The target was the copper chaperone NosL, from the Bacteroidota/Chlorobiota group.

Target sequence: MKKVRNRMILLLLAAAMGLTNSACSTDPEEINFGVDQCSLCRMNISEHRFGAEIVTKKGKIFKYDAAECMLNALSLGNVNYNDAAGFYVIDASNPKQLTEGVTASYLISEKLPSPMGANLSAYSKRSDAEVKQKEHGGELKSWEDLLVKFKVR

Starting nanobody (VHH), numbered sequentially along the chain: QVQLQESGGGSVQPGGSLTLSCAASGYTNSVYVFGWFRQAPGKENEGVAAILDYFDLRTYADSVKGRFTISRDNAKDTVYLRMNSLKPEDTAIYYCASTKVPKGTGPTYQYWGQGTQVTVSS

Backbone model:
Amino acid sequence: MKKVRNRMILLLLAAAMGLTNSACSTDPEEINFGVDQCSLCRMNISEHRFGAEIVTKKGKIFKYDAAECMLNALSLGNVNYNDAAGFYVIDASNPKQLTEGVTASYLISEKLPSPMGANLSAYSKRSDAEVKQKEHGGELKSWEDLLVKFKVR
Amino acid sequence: QVQLQESGGGSVQPGGSLTLSCAASGYTNSVYVFGWFRQAPGKENEGVAAILDYFDLRTYADSVKGRFTISRDNAKDTVYLRMNSLKPEDTAIYYCASTKVPKGTGPTYQYWGQGTQVTVSS
Repeated sequence: MKKVRNRMILLLLAAAMGLTNSACSTDPEEINFGVDQCSLCRMNISEHRFGAEIVTKKGKIFKYDAAECMLNALSLGNVNYNDAAGFYVIDASNPKQLTEGVTASYLISEKLPSPMGANLSAYSKRSDAEVKQKEHGGELKSWEDLLVKFKVR
Repeated sequence: QVQLQESGGGSVQPGGSLTLSCAASGYTNSVYVFGWFRQAPGKENEGVAAILDYFDLRTYADSVKGRFTISRDNAKDTVYLRMNSLKPEDTAIYYCASTKVPKGTGPTYQYWGQGTQVTVSS
């Protein structure tokens, strides 16, 4: 009885770990501009150079109209940071295309306004962010810099 | 509990102005997001403007940008929506909404006012 029960528990645990591994997609969902709404402020996501998304460890998708809205959602605890499997941002140099937020380069520039007014844009390539900085001024930021600035950490 | 009460609605001519007020009571120092929403007859509720108090961030629907301004008076626990250059398509019931820090995937806005009617017609 005890040996058979232990084998059944082990098989159930292996199946559960296998299911969570195979069921936990971290791939982002495309943002449907003009249709999708921000998960925090419920405004339509309409500006093609901006947008953000959180994919949770359970596979739920939260979409935002701007990176600063996503950072505010994390800071406010709307979505818990530790529940996220991935953070994604629209690459301002490749409109409508999401890139990984953790590795992106960010620019805060008053000449490049963003939907929530933080003047925050994201770039998959640091060289693109540096070009925009030279053209418009502003400060380059990393993901970790933004976590501090928006009091997520 | 946070309670919200809208006021300032009414009837105006096209091109006119109105300022809506949302008085918050009951416990407001933990409310970080305020939004204005509107619902026209036969239409879904749509977001009009929001203010994220944590960094004083403000956002607007495309249909109202440049015409509407959201603001907050911290001394009076009041959120305002100043509406200029009003159009007939702005006719709706306007709702103030707010939230404390929501957990998980629940509704973004927890507290809703009763609504105030805005009518824009000749």

All structures and outcomes here were computed predictions, and none was tested by experiment.

## Step 1: T105A and P107E

Together, the CDR3 substitutions T105A and P107E were expected to enhance affinity greatly. The starting nanobody could not be placed reliably on the target, whereas in the variant Ala105 formed a backbone-to-backbone hydrogen bond with target Asn78. Glu107 only grazed target Ser39 and Asn78. Removing the proline may have freed the loop to reach this surface, but neither substitution was tested alone. The variant became the template, the design on which the next substitutions were made.

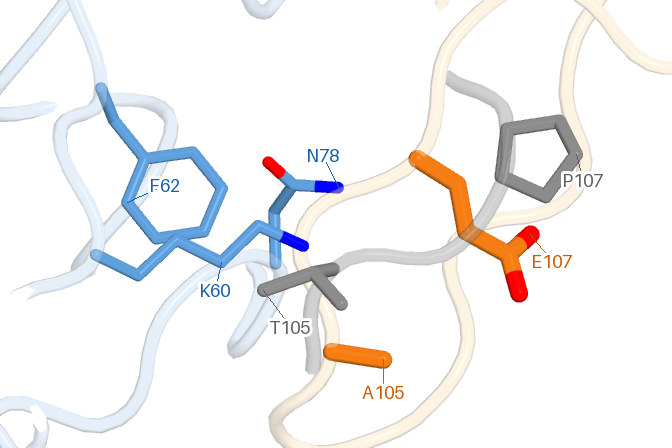
T105A and P107E near target Lys60, Phe62 and Asn78, with old side chains in gray, new ones in orange and target residues in blue. Throughout, dashed lines are the polar contacts of just the one model drawn; the discussion ignores those that don't recur across predictions.

## Step 2: L57D

L57D, in CDR2, was expected to reduce affinity sharply. Leu57 had rested against target Glu68, Asn72 and Met116, and with aspartate there was no dependable binding mode. A carboxylate probably suited neither the nonpolar methionine nor the negatively charged glutamate. The template kept leucine.

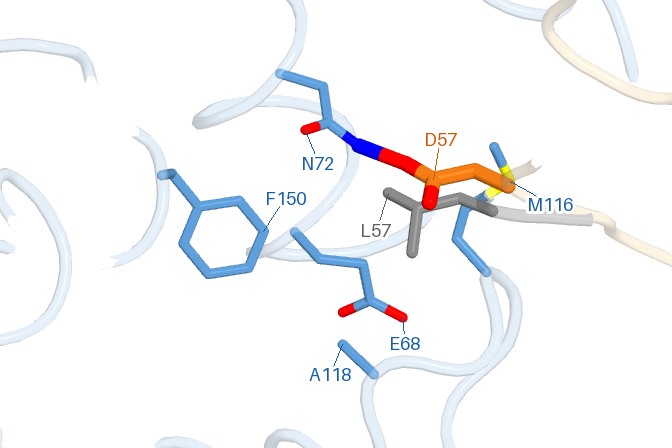
L57D with target Glu68, Asn72, Met116, Ala118 and Phe150.

## Step 3: L57M and A105V

Pairing L57M in CDR2 with A105V in CDR3 was predicted to reduce affinity. Met57 retained leucine's contact with target Met116 but not those with Glu68 and Asn72. Val105 reached target Phe62, yet lacked alanine's backbone bond to Asn78. Binder Leu52 also shifted from target Met116 to Leu76, and binder Phe55 left target Phe150 and Lys151. The losses apparently outweighed the new nonpolar contacts, and neither substitution was kept.

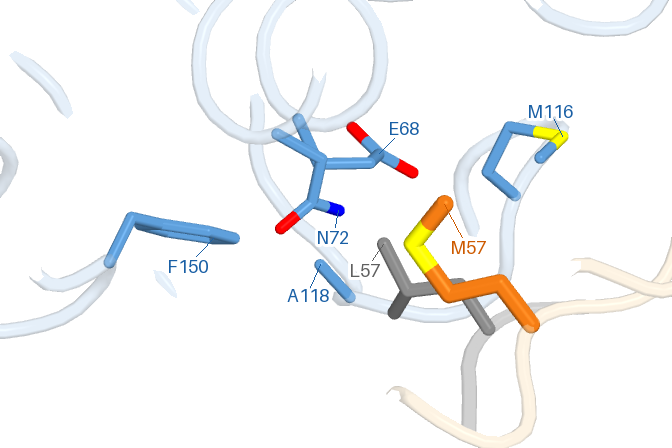
L57M with target Glu68, Asn72, Met116, Ala118 and Phe150.

## Step 4: P102A and G104Y

A large reduction in affinity was expected from P102A with G104Y, both in CDR3. Pro102 had brushed target Gly77 and Asn78, and Gly104 had shared a backbone hydrogen bond with Gly77. In the variant, both new residues bonded to target Asn78 through their backbones, while Tyr104 also lay against target Phe62 and hydrogen-bonded to Asp83.

Elsewhere, binder Leu52 lost target Leu40, Asn72 and Met116, joining binder Phe55 on target Leu76. The local gains may have come at the price of a poorer overall fit. The template stayed as it was.

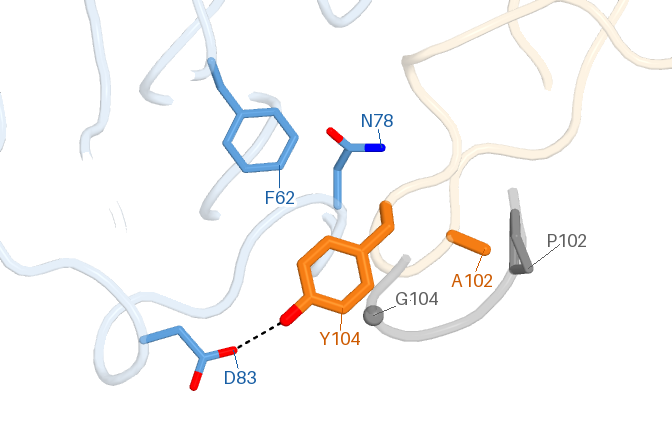
G104Y and P102A with target Phe62, Asn78 and Asp83, the old binder superimposed on the new pose.

## Step 5: A50I

The CDR2 substitution A50I was expected to reduce affinity substantially. Ala50 had made only glancing contact with target Cys41 and Met43, and the isoleucine variant had no reliable placement. That light contact probably did not mean there was room for a bulky, branched side chain. Alanine was retained.

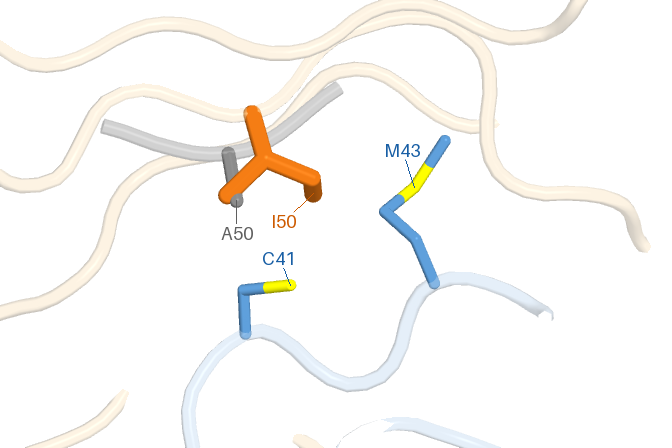
A50I beside target Cys41 and Met43.

## Step 6: Y109W

With Y109W in CDR3, predicted affinity was greatly reduced. Tyr109 had leaned on target Cys41 and Arg42 and hydrogen-bonded to the Cys41 backbone. Tryptophan left the arrangement of the complex uncertain, perhaps because its larger, rigid ring could not fit against this target loop. It was not adopted.

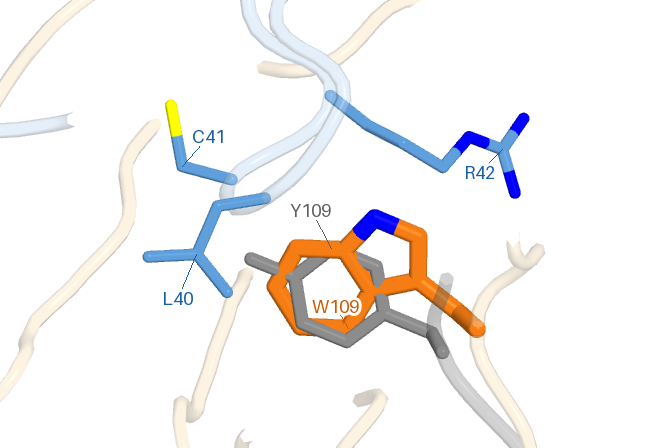
Y109W with target Leu40, Cys41 and Arg42, the variant superimposed on the earlier design's pose.

## Step 7: Y109R

At the same position, Y109R was expected to enhance affinity greatly. Arg109 gave up tyrosine's contacts with target Cys41 and Arg42 and made no persistent ones of its own. Instead, binder Val33 settled against Cys41, binder Thr99 against Arg42, and binder Phe55 against target Leu76. Phe55 released target Phe150 and Lys151, and binder Leu57 released target Glu68.

The benefit therefore seemed indirect: replacing an aromatic ring with a flexible side chain may have let the other residues seat better, which would also fit the tryptophan result. This variant became the template.

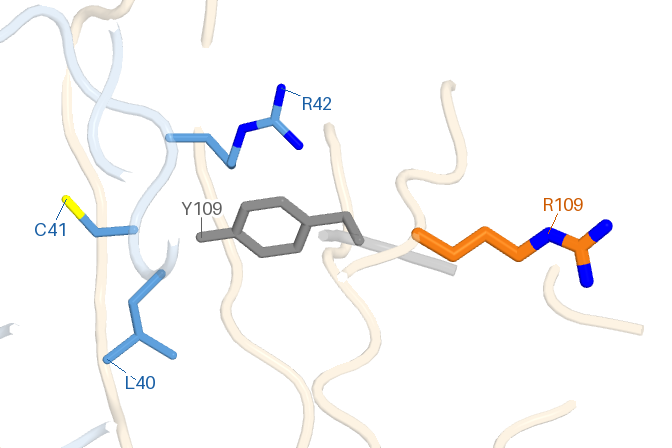
Y109R with target Leu40, Cys41 and Arg42.

## Step 8: A50V and F55N

The CDR2 pair A50V and F55N was expected to reduce affinity. Ala50 had by now settled on target Met43, and valine touched both Met43 and Cys41. Phe55 had covered Asn72 and Leu76 on a target helix, whereas Asn55 scarcely reached Asn72, although binder Tyr54 gained packing and a hydrogen bond there. Either the loss of the aromatic ring or crowding at position 50 could have been responsible. Both substitutions were dropped.

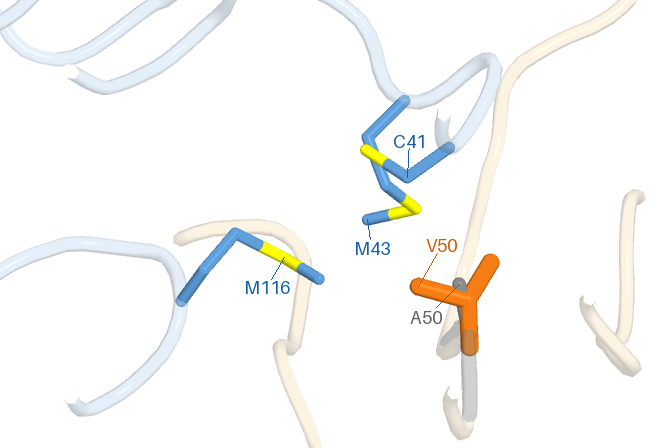
A50V with target Cys41, Met43 and Met116.

## Step 9: V33I and L57F

Reduced affinity was predicted for V33I in CDR1 combined with L57F in CDR2. Ile33 kept target Cys41 and added Leu40, while Phe57 kept target Met116 and added Asn72. Binder Thr99, however, came away from target Arg42. The larger side chains may have propped that part of the interface open. The template was unchanged.

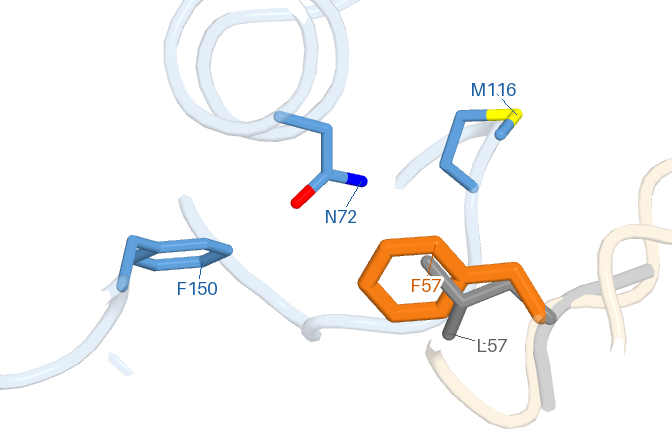
L57F with target Asn72, Met116 and Phe150.

## Step 10: L52W and F55T

Introducing L52W and F55T into CDR2 was expected to reduce affinity. Leu52 had only skimmed target Leu40, Asn72 and Met116, and tryptophan pressed against these and Cys69. Thr55 lost phenylalanine's hold on target Asn72 and Leu76, and binder Lys103 no longer rested on target Gly77. As in step 8, removing Phe55 was a plausible cost, though it was never tested alone. Neither substitution was carried forward.

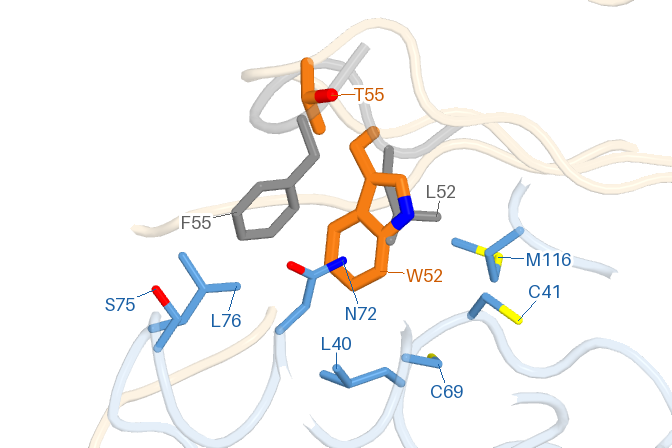
L52W and F55T with target Leu40, Cys41, Cys69, Asn72, Ser75, Leu76 and Met116.

## Step 11: Q110R

Q110R, in CDR3, reduced the expected affinity. Gln110 had lain alongside target Arg42. Arginine did the same but brought a positive charge close to it, and binder Thr99 lost its own contact with Arg42. Charge repulsion was the likely cause, and the neutral glutamine stayed.

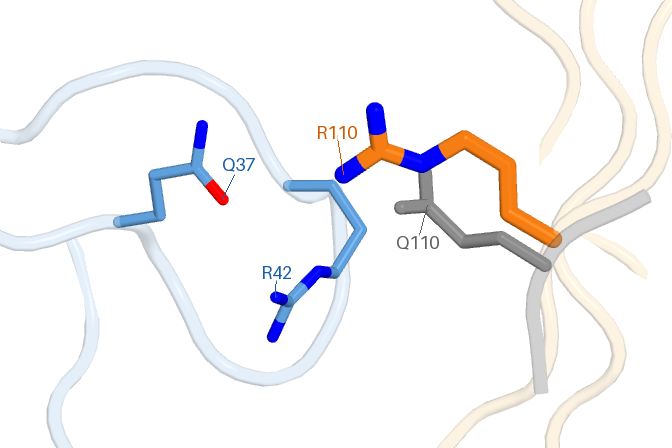
Q110R near target Gln37 and Arg42.

## Step 12: Y54K and T59M

Y54K and T59M, both in CDR2, were expected to reduce affinity markedly. Tyr54 had sat against target Leu76, which lysine hardly reached. Thr59 had contacted target Met43 and Met116 and hydrogen-bonded to the Pro115 backbone, whereas methionine, lacking a hydroxyl, kept only Met116. Binder Thr99 also left target Arg42, and binder Lys103 lost its hydrogen bond to the target Leu76 backbone. Either substitution could have driven the decline, and neither was kept.

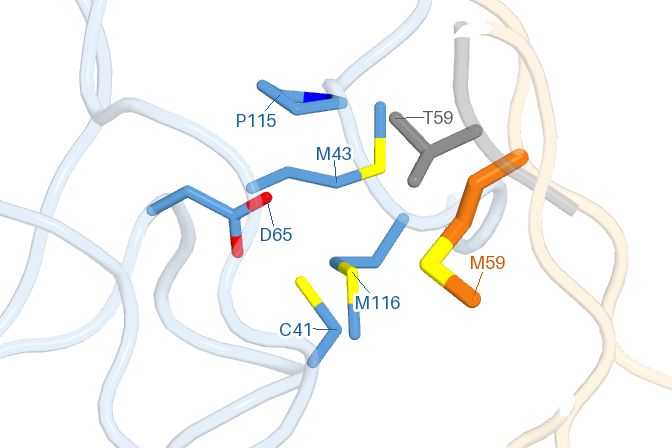
T59M with target Cys41, Met43, Asp65, Pro115 and Met116.

## Step 13: A105T and G106R

In CDR3, A105T with G106R was expected to enhance affinity. Ala105 had been in only faint contact with target Phe62 and Asn78. Threonine nestled against target Phe62, Val79 and Asp83, and hydrogen-bonded to Asp83 and the backbones of Asn78 and Asn80. Arg106 preserved glycine's backbone pairing with target Asn78 and bonded further to that residue, again through its own backbone. Binder Gly47 gained a bond to target Asn44, while some contacts lapsed, including that of binder Thr59 with target Met43.

Threonine's methyl and hydroxyl groups appeared to suit this partly nonpolar, partly polar patch, although its effect could not be separated from that of Arg106. Its return also showed that the alanine from step 1 was dispensable here. Both substitutions entered the template.

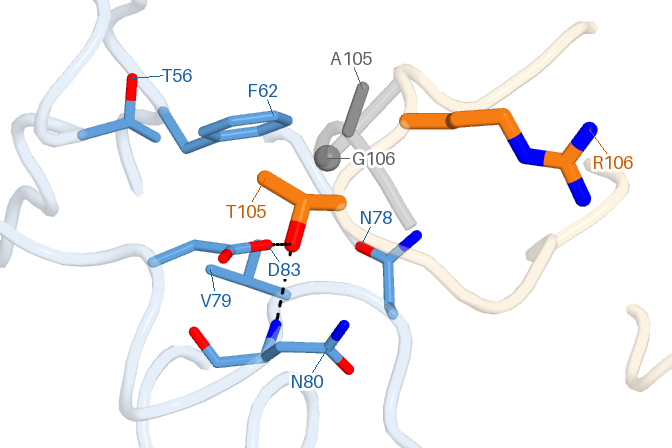
A105T and G106R with target Thr56, Phe62, Asn78, Val79, Asn80 and Asp83, the old binder superimposed on the new pose.

## Step 14: V101L

For V101L in CDR3, the expectation was reduced affinity. Leucine touched target Leu40 and Asn78 just as valine had, but binder Thr108 lost its hydrogen bond to the target Ser39 backbone. The longer side chain may have nudged the loop out of position. Valine was retained.

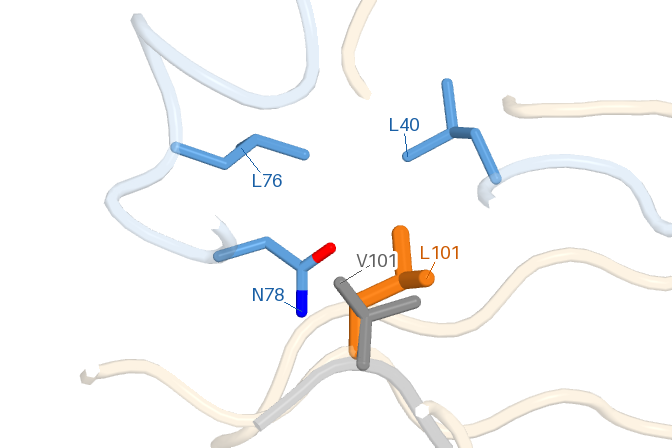
V101L with target Leu40, Leu76 and Asn78.

## Step 15: L57F and T99G

Combining L57F in CDR2 with T99G in CDR3 was expected to reduce affinity severely. Leu57 had contacted target Met116 and Thr99 target Arg42, but the variant could not be positioned with confidence. Phe57 had allowed a defined complex in step 9, which cast suspicion on the glycine, with its missing side chain and looser backbone. The templates differed, however, so this remained an inference. Neither substitution was adopted.

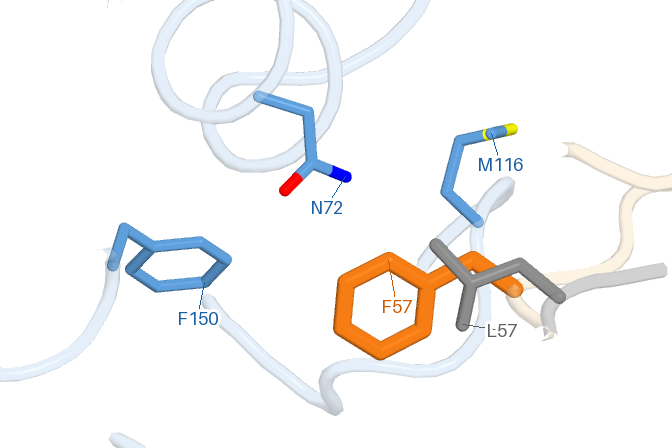
L57F beside target Asn72, Met116 and Phe150.

## What the target wanted

The best design came from step 13. It differed from the start by G106R, P107E and Y109R, had a confidently modelled interface, and was expected to have greatly enhanced affinity.

Final sequence: QVQLQESGGGSVQPGGSLTLSCAASGYTNSVYVFGWFRQAPGKENEGVAAILDYFDLRTYADSVKGRFTISRDNAKDTVYLRMNSLKPEDTAIYYCASTKVPKGTRETRQYWGQGTQVTVSS

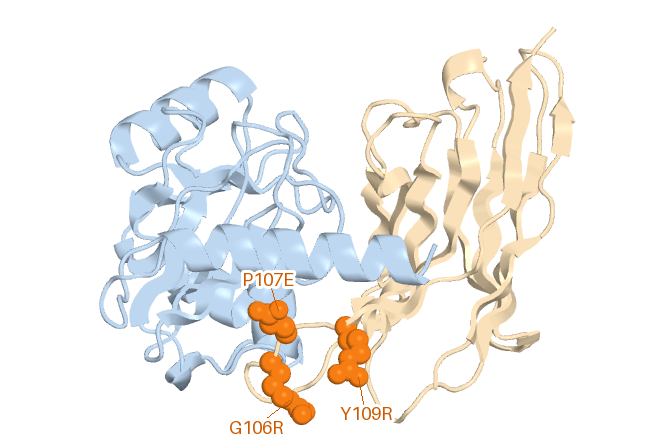
The whole final complex, with the target in pale blue, the binder in pale orange and side chains that differ from the start as orange spheres.

The predictions favored a CDR3 whose backbone at positions 102 and 104 to 106 hydrogen-bonded to the target's Gly77 and Asn78 loop, with a small hydroxyl-bearing residue, Thr105, beside target Phe62 and Asp83. Neutral Thr99 and Gln110 suited target Arg42, and compact Val33, Ala50 and Val101 fitted against target Leu40, Cys41 and Met43. Binder position 109 did best with flexible arginine, despite its lack of steady contact.

In CDR2, they favored aromatic Tyr54 and Phe55 on target Leu76, nonpolar Leu57 on target Met116, and Thr59 bonding to the target Pro115 backbone. The framework contributed Phe37 against target Arg42 and a salt bridge from Lys65 to target Glu47.

They disfavored negative charge at binder position 57, positive charge at 110, aromatic rings at 109 and extra bulk at 50 or 101. Larger side chains often gained local contacts while predicted affinity fell, so each substitution had to be judged across the whole interface.